# Antibody Fv variants against the immunity protein CdiI

A tryptophan on a short strand marks the site on CdiI, an immunity protein from Burkholderia pseudomallei, that this antibody Fv is designed to cover. Loops at either end of the strand and a neighbouring helix surround it with hydrophobic and acidic side chains. All structures and outcomes described here are computed predictions, and none comes from a binding experiment.

Target sequence: MNIDLQRRYDSSDDFFSLGGSVVMKLSADAAIAVCERAGQHGLVVARIEGGIWHFPGFEARLDCIWDGIDPPVDVGVAEQNNLAAAEFVRSESQEHDVFVVTAPEITGW

Starting design: VH: EVQLVQSGAEVKKPGESLKISCKGSGYKFAIFWTGWVRQMPGKGLEWMGIIYPGLDFIRYSPSFQGQVTISADKSISTAYLQWSSLKASDTAMYYCARVSKYSFYEILFAYWGQGTLVTVSS VL: QSVLTQPPSVSGAPGQRVTISCTGSSSNIGAGYDVHWYQQLPGTAPKLLIYGNSYRLSGVPDRFSGSKSGTSASLAITGLQSEDEADYYCQSADSSLNTVVFGGGTKLTVL

Modelled complex:
């Protein structure tokens, strides 16, 4: 199924079922859930890019970019990294309302 | 406001050890990469390496691997660059930066410290 | 010398347009890696000007612009002002060297 590039998604389930890495625009709550659940899906959050939602697109903000650990990594490292990613989104959600999450497999890109 | 404040200038002799510091403030230091850049007198900029303090993940530039040690103490939001035995050729300005990256060598140096001048002479 | 080649100096009069080239190769700019530009005013740390080839950092005047084509990049400054007198560095990545690469720097003099 195709990701709707004009939509901000509110559910982390859509991220995992549709393969949202790199392309899916997420609400803050959905992005937090993606970060927290990524480890159980075998993923590590390598980058988050956030900004201001302006239907049907968004304004990306340089001050809302977070970079994580690149794979390959072990599960324990990925879990700690992904919790830091979630904390970044929480801290940014006051000023930013859309996030794009890049989450490759922990074994490699 | 994101700020990086570096330790003061150093005058050293060859063979001495040195550890310079970079304190980050206005952001959660442990979850952002910090990089180091050298600028020799009258020369350009050279990337030295990056550290992710939360997990002590360190990547060195090939030119600096084994030449310096990058470290951090996340409890005081401080990154370090250190030499076990300085050479006259280490005379340079050293900058720290909070960086954004796309890979270990696709790096954007977004916020810079003021620099630490290190002079090594007999 | 530097992996990315910049002219050592450029000059212009106030109000003029100058360009600073950044010439790379197929292993860096030509491989599709982004180019970033930094301004270093005399006696100060570098600061980010342009990232991702053409995006200006917030607070950077719109008379600064960046572009990339083929294996080269360019920084253009229009309406040149005396405060633009500085060293300018381009920066990218190189897949053959597995490293960050900087240009050698260009000294801009405002006449």
């Amino acid at each position: 199924m195709n990701i709707d590039l004009q939509r901000r998604y509110d559910s982390s389930d859509d991220f995992f079922s549709l393969g949202g890495s790199v392309v899916m625009k997420l609400s803050a709550d959905a992005a937090i859930a993606v970060c927290e659940r990524a480890g159980q899906h075998g993923l590590v959050v390598a980058r988050i890019e956030g900004g201001i939602w302006h239907f049907p697109g968004f304004e990306a903000r340089l001050d809302c970019i977070w970079d994580g650990i690149d794979p390959p990594v072990d599960v324990g490292v990925a879990e700690q990294n992904n919790l830091a990613a979630a904390e970044f989104v929480r801290s940014e959600s006051q000023e930013h309302d859309v996030f794009v999450v890049t989450a490759p497999e922990i074994t490699g890109w | 406001e994101v700020q990086l404040v570096q330790s003061g200038a150093e005058v050293k002799k060859p063979g001495e050890s040195l550890k310079i510091s970079c304190k980050g403030s206005g952001y959660k230091f442990a979850i952002f990469w910090t990089g180091w850049v050298r600028q020799m007198p009258g020369k350009g900029l050279e990337w030295m390496g990056i550290i992710y303090p939360g997990l002590d993940f360190i990547r060195y530039s090939p030119s600096f691997q084994g030449q310096v040690t990058i470290s951090a103490d996340k409890s005081i939001s401080t990154a370090y660059l250190q030499w076990s035995s300085l050479k006259a050729s280490d005379t340079a300005m050293y900058y720290c930066a909070r960086v954004s990256k796309y890979s270990f060598y696709e790096i954007l140096f977004a916020y810079w410290g003021q620099g630490t001048l290190v002079t090594v002479s007999s | 010398q530097s992996v990315l080649t910049q002219p050592p100096s450029v000059s212009g009069a106030p109000g003029q347009r100058v360009t600073i080239s950044c010439t790379g190769s197929s292993s860096n700019i030509g491989a599709g890696y982004d180019v970033h530009w930094y301004q270093q005013l005399p006696g100060t740390a570098p600061k980010l000007l342009i990232y991702g080839n053409s995006y200006r950092l917030s607070g950077v005047p719109d008379r600064f612009s960046g572009s990339k084509s083929g294996t080269s990049a360019s920084l253009a400054i229009t309406g040149l002002q005396s405060e633009d007198e500085a060293d300018y560095y381009c920066q990218s990545a190189d897949s053959s060297l597995n490293t960050v690469v900087f240009g050698g720097g260009t000294k801009l003099t405002v006449l």

Residues are numbered sequentially along each chain, not by an antibody convention. In the starting design, heavy-chain I31 and F32 meet target W66 and F88, heavy-chain W33 and CDR-H2 gather around target I69, and CDR-H3 faces target R47, D67 and D70. The light chain touches target L62. Each design is made from and compared with the reference, meaning the best design so far.

## Design 1: heavy-chain K28N

K28N in CDR-H1 is predicted to weaken binding and is set aside. The lysine lies against target E87 and forms a salt bridge with it, whereas the asparagine cannot be placed reliably. Loss of the charge pair is the likely cost.

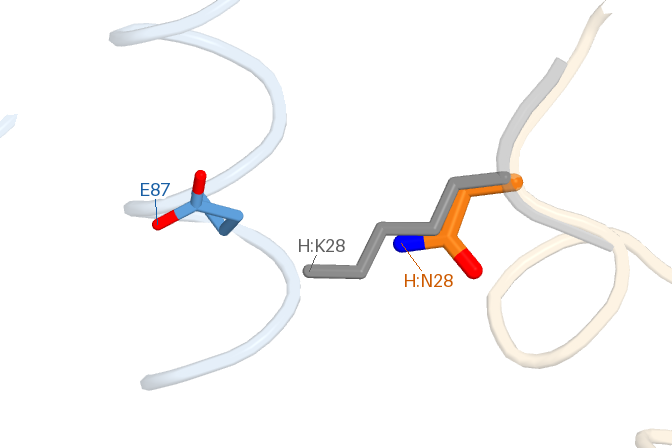
Heavy-chain K28N beside target E87, with the old side chain in gray, the new one in orange and the target in blue. Dashes in these pictures mark polar contacts in a single prediction; the description keeps to bonds found in a majority of the models.

## Design 2: heavy-chain Y102P

In CDR-H3, Y102P is predicted to strengthen binding, and this design becomes the reference. Tyrosine rests on target R47, while proline only grazes R47, D67 and D70. The contacts do not explain the gain, though a smaller residue may suit the loop better.

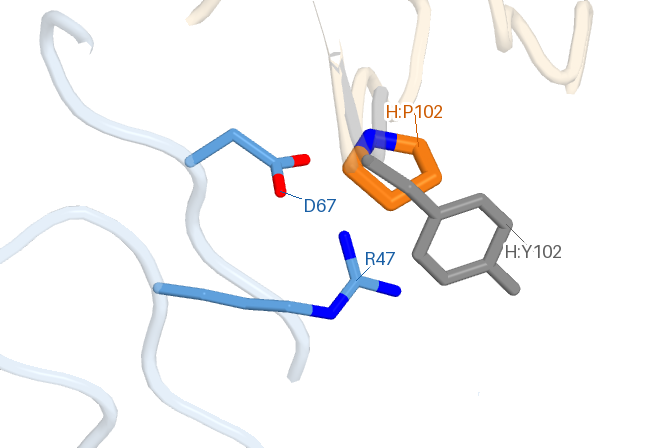
Heavy-chain Y102P with target R47 and D67.

## Design 3: heavy-chain S100L

The CDR-H3 mutation S100L is predicted to strengthen binding greatly and is carried forward. Serine hydrogen-bonds to target R47 and D67; leucine instead packs against target I65, and heavy-chain K101 stops packing on target D67. Covering a hydrophobic strand residue appears to be worth more than the serine's hydrogen bonds, for which water can compete.

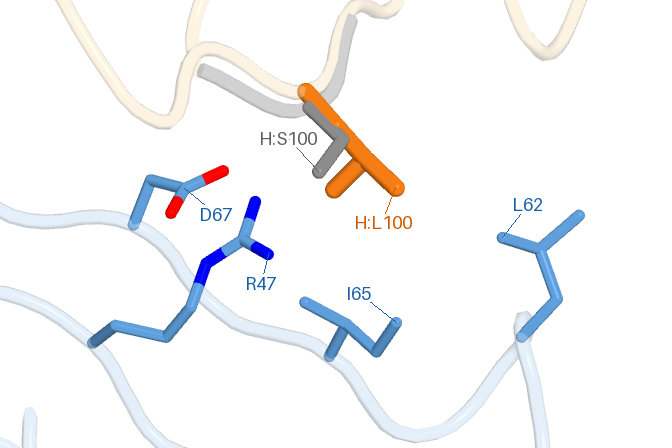
Heavy-chain S100L with target R47, L62, I65 and D67.

## Design 4: heavy-chain I31V and L108F, light-chain Y51I

Together, heavy-chain I31V and L108F and light-chain Y51I are predicted to weaken binding severely, so the reference stands. Beforehand, heavy-chain I31 makes a backbone hydrogen bond to target W66 and packs against W66, A84 and F88. Light-chain Y51 rests on target L62, which heavy-chain L108 just reaches. None of the replacements has a dependable modelled position, and the loss cannot be assigned to any one of them.

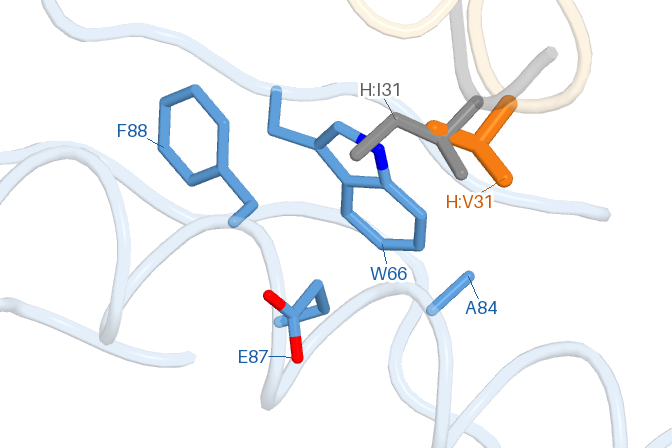
Heavy-chain I31V with target W66, A84, E87 and F88.

## Design 5: heavy-chain P102Y

Restoring tyrosine with P102Y is predicted to weaken binding, and proline stays. In this background both residues pack against target R47. With tyrosine, heavy-chain L100 also reaches target L62, and heavy-chain K101 adds contacts with target R47 and D67. These additions do not account for the result, but it agrees with design 2.

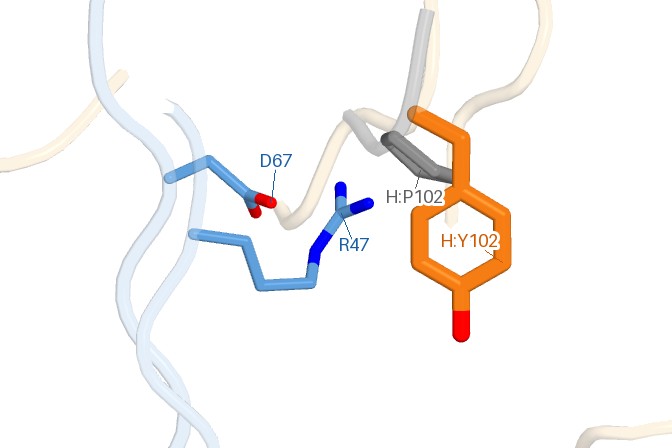
Heavy-chain P102Y with target R47 and D67.

## Design 6: heavy-chain Y52K

Y52K in CDR-H2 is predicted to weaken binding and is not kept. The ring's packing on target I69 gives way to a hydrogen bond from lysine to the backbone of target D67. Among other shifts, heavy-chain W33 also loses target I69. A charged, flexible side chain is probably a poor substitute for a ring in this largely hydrophobic cluster.

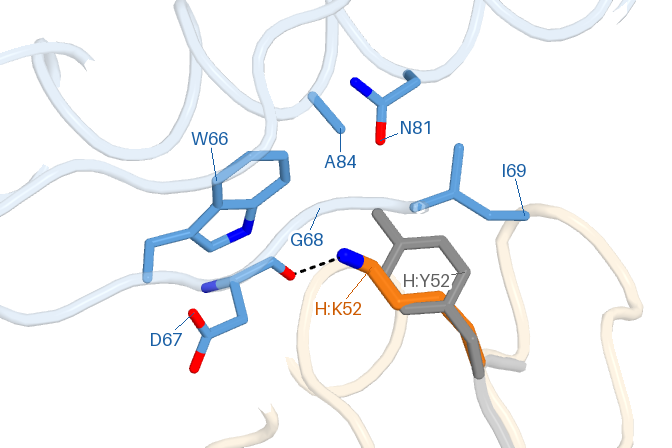
Heavy-chain Y52K with target W66, D67, G68, I69, N81 and A84.

## Design 7: heavy-chain Y52F

At the same position, Y52F is predicted to strengthen binding, giving a new reference. Phenylalanine keeps the contact with target I69 and adds W66. Heavy-chain K28, I31 and L100 gain packing on target S91, E87 and L62, respectively, while heavy-chain P102 eases away from target R47. Removing the hydroxyl may let the ring settle closer to the target tryptophan.

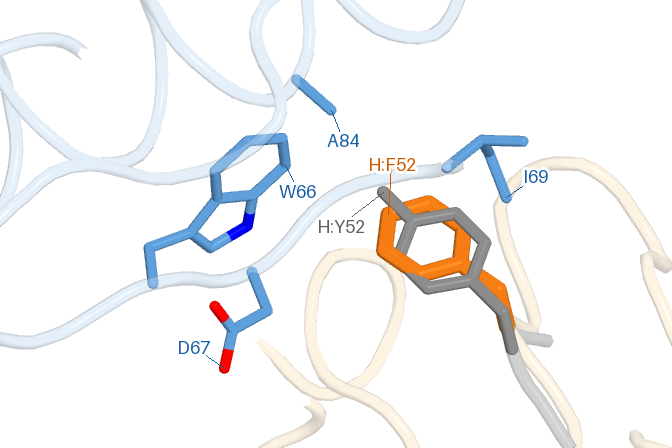
Heavy-chain Y52F with target W66, D67, I69 and A84.

## Design 8: heavy-chain F57I and Y111K, light-chain Y51A

Combining heavy-chain F57I and Y111K with light-chain Y51A is predicted to weaken binding, and none is retained. Isoleucine still touches target I69, but heavy-chain W33, F52 and L55 no longer do. The lysine loses a faint contact with target D63, and the alanine falls short of target L62, which light-chain Y55 now meets. Poorer packing around either target I69 or L62 could be responsible.

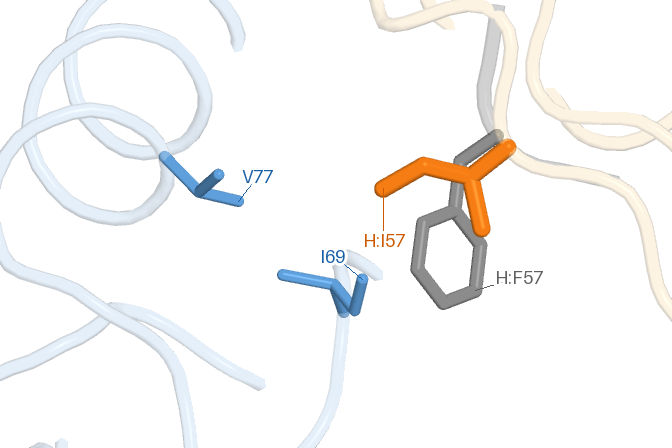
Heavy-chain F57I with target I69 and V77.

## Design 9: heavy-chain I31L, F32L and S103H

With I31L, F32L and S103H, predicted binding is about the same, and the reference is unchanged. Both leucines preserve their predecessors' contacts with target W66 and the helix. Histidine reaches target W109, where serine has no stable partner, but heavy-chain K28 loses its salt bridge to target E87. The CDR-H1 positions seem to accept other hydrophobic residues, although gains and losses may be cancelling.

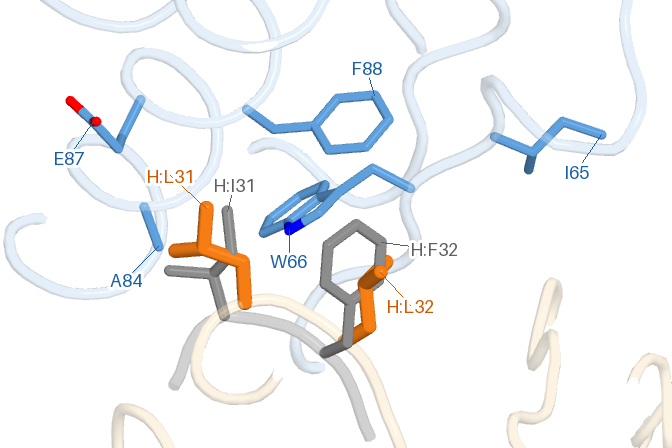
Heavy-chain I31L and F32L with target I65, W66, A84, E87 and F88.

## Design 10: heavy-chain G54V, P102S and S103E

G54V, P102S and S103E are jointly predicted to strengthen binding, and all three enter the reference. Valine packs against target A84 on the helix, where glycine makes no lasting contact, and heavy-chain F52 shifts from target I69 to G68. In CDR-H3, the new serine only brushes target R47 and D70, and the glutamate only skims D70. The valine's added packing is a plausible cause, but no design isolates it.

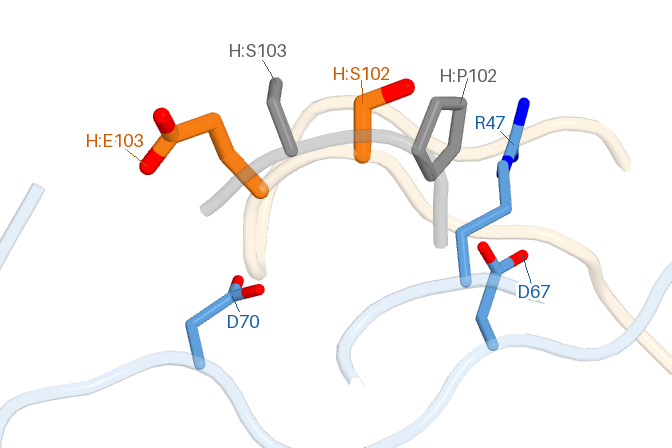
Heavy-chain P102S and S103E with target R47, D67 and D70.

## Design 11: heavy-chain K101L

K101L leaves predicted binding essentially unchanged and is not adopted. Lysine forms a salt bridge with target D70 and a hydrogen bond to the backbone of G68. Leucine gives these up, but keeps the backbone hydrogen bond to target D67, adds another to R47 and packs against D67. Heavy-chain Y105 also engages target R47, so the new contacts may offset the lost charge pair.

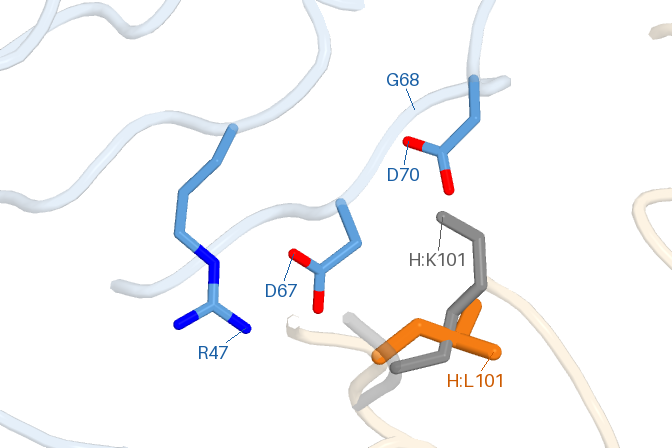
Heavy-chain K101L with target R47, D67, G68 and D70.

## Design 12: heavy-chain F32W, W33I and L100H

The combination of F32W, W33I and L100H is predicted to weaken binding and is dropped. The larger ring at position 32 adds target I65. Isoleucine at 33, however, loses the hydrogen bond to the target D67 backbone and the packing on I69, retaining only a slight touch on D67. Histidine at 100 leaves target I65 to pack on L62 and hydrogen-bond to its backbone. Either of the latter changes could be costly, but their effects are not separated.

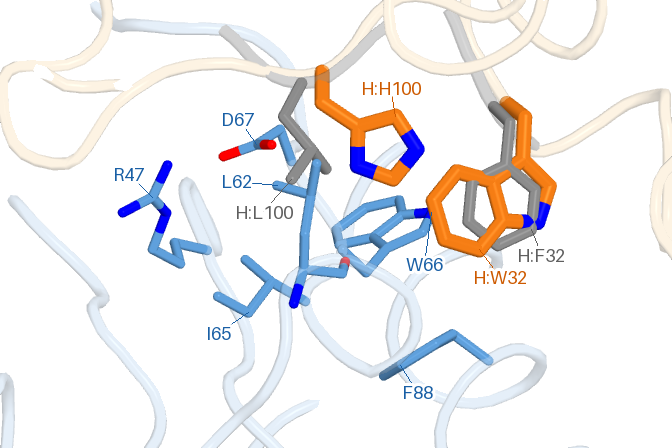
Heavy-chain F32W and L100H with target R47, L62, I65, W66, D67 and F88.

## Design 13: heavy-chain L55H and Y111H, light-chain Y51V

Heavy-chain L55H and Y111H with light-chain Y51V are predicted to weaken binding sharply, leaving the reference in place. Histidine at 55 keeps leucine's contacts with target I69, Q80 and N81, adds V77 and hydrogen-bonds to N81. Meanwhile, heavy-chain W33 loses its packing on target D67 and I69, and heavy-chain V54 moves from target A84 to Q80. Histidine at 111 has no stable target contact, and the light-chain valine still meets target L62. Disturbed packing around position 55 may outweigh its new contacts, though any of the mutations could contribute.

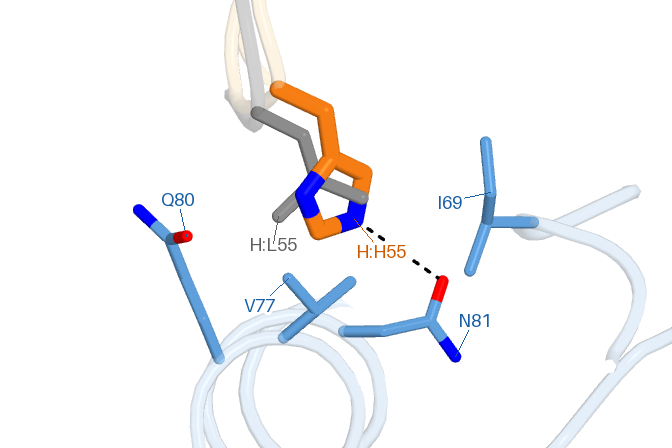
Heavy-chain L55H with target I69, V77, Q80 and N81.

## Design 14: heavy-chain Y111K

On its own, Y111K makes little difference to predicted binding, so tyrosine remains. The tyrosine scarcely reaches target D63, and lysine finds no regular partner. Heavy-chain F52 loses target W66 at no evident cost. Position 111 appears peripheral, which suggests that the loss in design 8 comes from its other mutations.

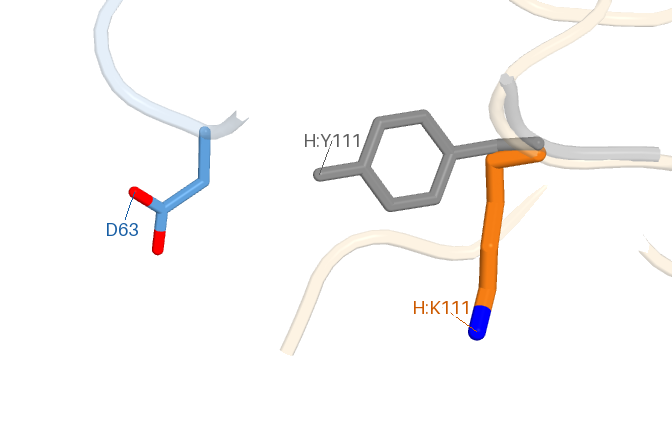
Heavy-chain Y111K with target D63.

## Design 15: heavy-chain K101R

K101R is predicted to weaken binding, and the reference keeps lysine. Arginine abandons the lysine's bonds with target D67, G68 and D70, forming a salt bridge with target E49 and lying against R47. Heavy-chain W33, F52 and L55 also lose some packing. Because leucine is tolerated here, the missing salt bridge to target D70 is unlikely to be the whole cause. Repulsion from target R47 and disturbance of the other binder contacts probably matter.

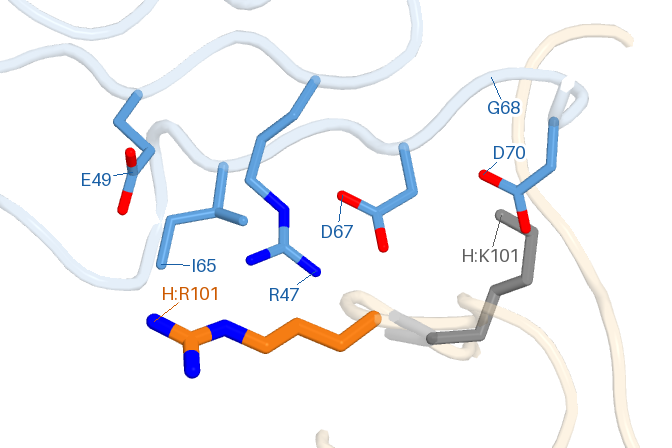
Heavy-chain K101R with target R47, E49, I65, D67, G68 and D70.

## Design 16: light-chain L57Y

L57Y in CDR-L2 is predicted to leave binding much as it is and is not carried forward. Tyrosine packs against target L62, which leucine only grazes, and heavy-chain E103 gains a hydrogen bond and packing with target W109. Extra contact at these edges of the site seems to bring little benefit.

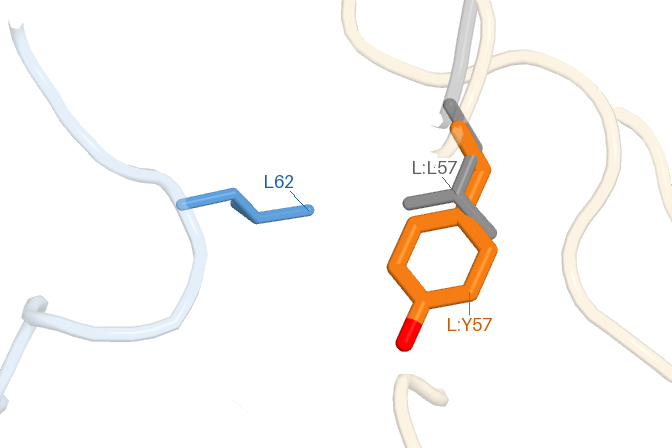
Light-chain L57Y with target L62.

## Design 17: heavy-chain F52Y, L100Y and E103K

Taken together, F52Y, L100Y and E103K have no clear effect on predicted binding, and the reference holds. Tyrosine at 52 trades target W66 for I69 and a hydrogen bond to N81. Tyrosine at 100 keeps target I65, while also packing on L62 and hydrogen-bonding to its backbone. The lysine reaches target W109, and heavy-chain V54 loses target A84. Since design 7 favors phenylalanine at 52, opposing effects may be hidden in this result.

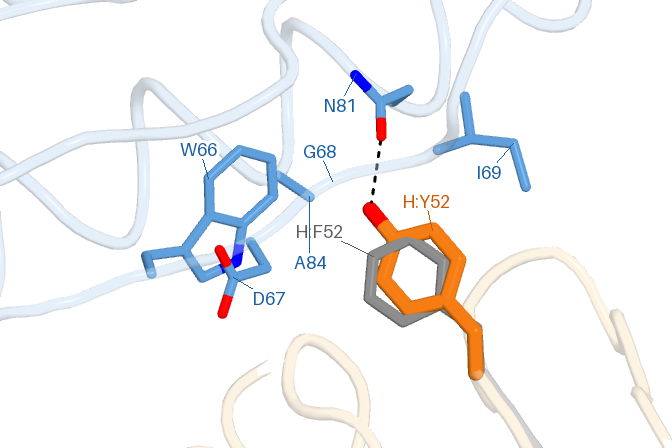
Heavy-chain F52Y with target W66, D67, G68, I69, N81 and A84.

## Design 18: heavy-chain W33H

In CDR-H1, W33H is predicted to weaken binding greatly and is rejected. Tryptophan hydrogen-bonds to the backbone of target D67 and packs against D67 and I69, whereas histidine makes only glancing contact with D67 and G68. Heavy-chain F52, L55 and L100 lose target W66, N81 and I65, respectively. New CDR-H3 contacts, including a salt bridge from heavy-chain E103 to target R47, do not compensate. The smaller ring probably cannot span the strand and loop as the indole does.

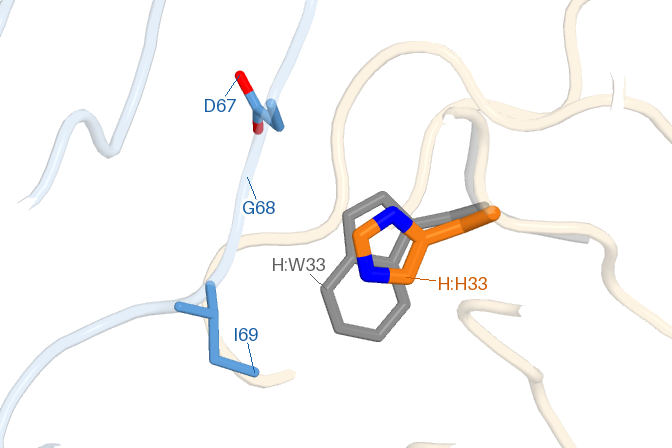
Heavy-chain W33H with target D67, G68 and I69.

## The final design

Design 10 is the best overall and is predicted to bind far more strongly than the starting design. It differs from the start by heavy-chain Y52F, G54V, S100L, Y102S and S103E, and its interface is modelled with confidence.

Final sequence: VH: EVQLVQSGAEVKKPGESLKISCKGSGYKFAIFWTGWVRQMPGKGLEWMGIIFPVLDFIRYSPSFQGQVTISADKSISTAYLQWSSLKASDTAMYYCARVLKSEFYEILFAYWGQGTLVTVSS VL: QSVLTQPPSVSGAPGQRVTISCTGSSSNIGAGYDVHWYQQLPGTAPKLLIYGNSYRLSGVPDRFSGSKSGTSASLAITGLQSEDEADYYCQSADSSLNTVVFGGGTKLTVL

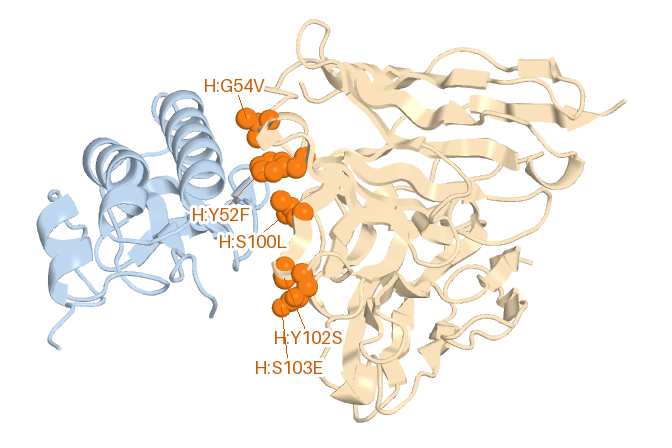
The whole final complex, with CdiI in pale blue, the Fv in pale orange and the side chains that differ from the start as orange spheres.

## What CdiI wants from a binder

The predictions favor hydrophobic cover over the target segment from I65 to I69, secured by hydrogen bonds involving the backbone. The clearest preferences are for tryptophan at heavy-chain 33, across target D67 and I69, and leucine over serine at heavy-chain 100, against target I65. At heavy-chain 52, beside target W66, single mutations favor phenylalanine over tyrosine and tyrosine over lysine.

Along the target helix, the models favor heavy-chain K28 paired with target E87, and hydrophobic residues at heavy-chain 31 and 32 against target F88. Heavy-chain V54, L55 and F57 extend the cover over target A84 and I69, and light-chain Y51 rests on target L62. Apart from K28, these positions are changed only in combinations, so their individual needs are less certain. Every design that replaces light-chain Y51 fares worse, with the same caveat.

Near target R47, the predictions accept lysine or leucine at heavy-chain 101 and favor a small residue at 102. Heavy-chain 111 and light-chain 57 tolerate the single mutations tried. The predictions argue against arginine at heavy-chain 101, tyrosine at 102, a smaller residue at 33, and new polar contacts that come at the expense of the central packing.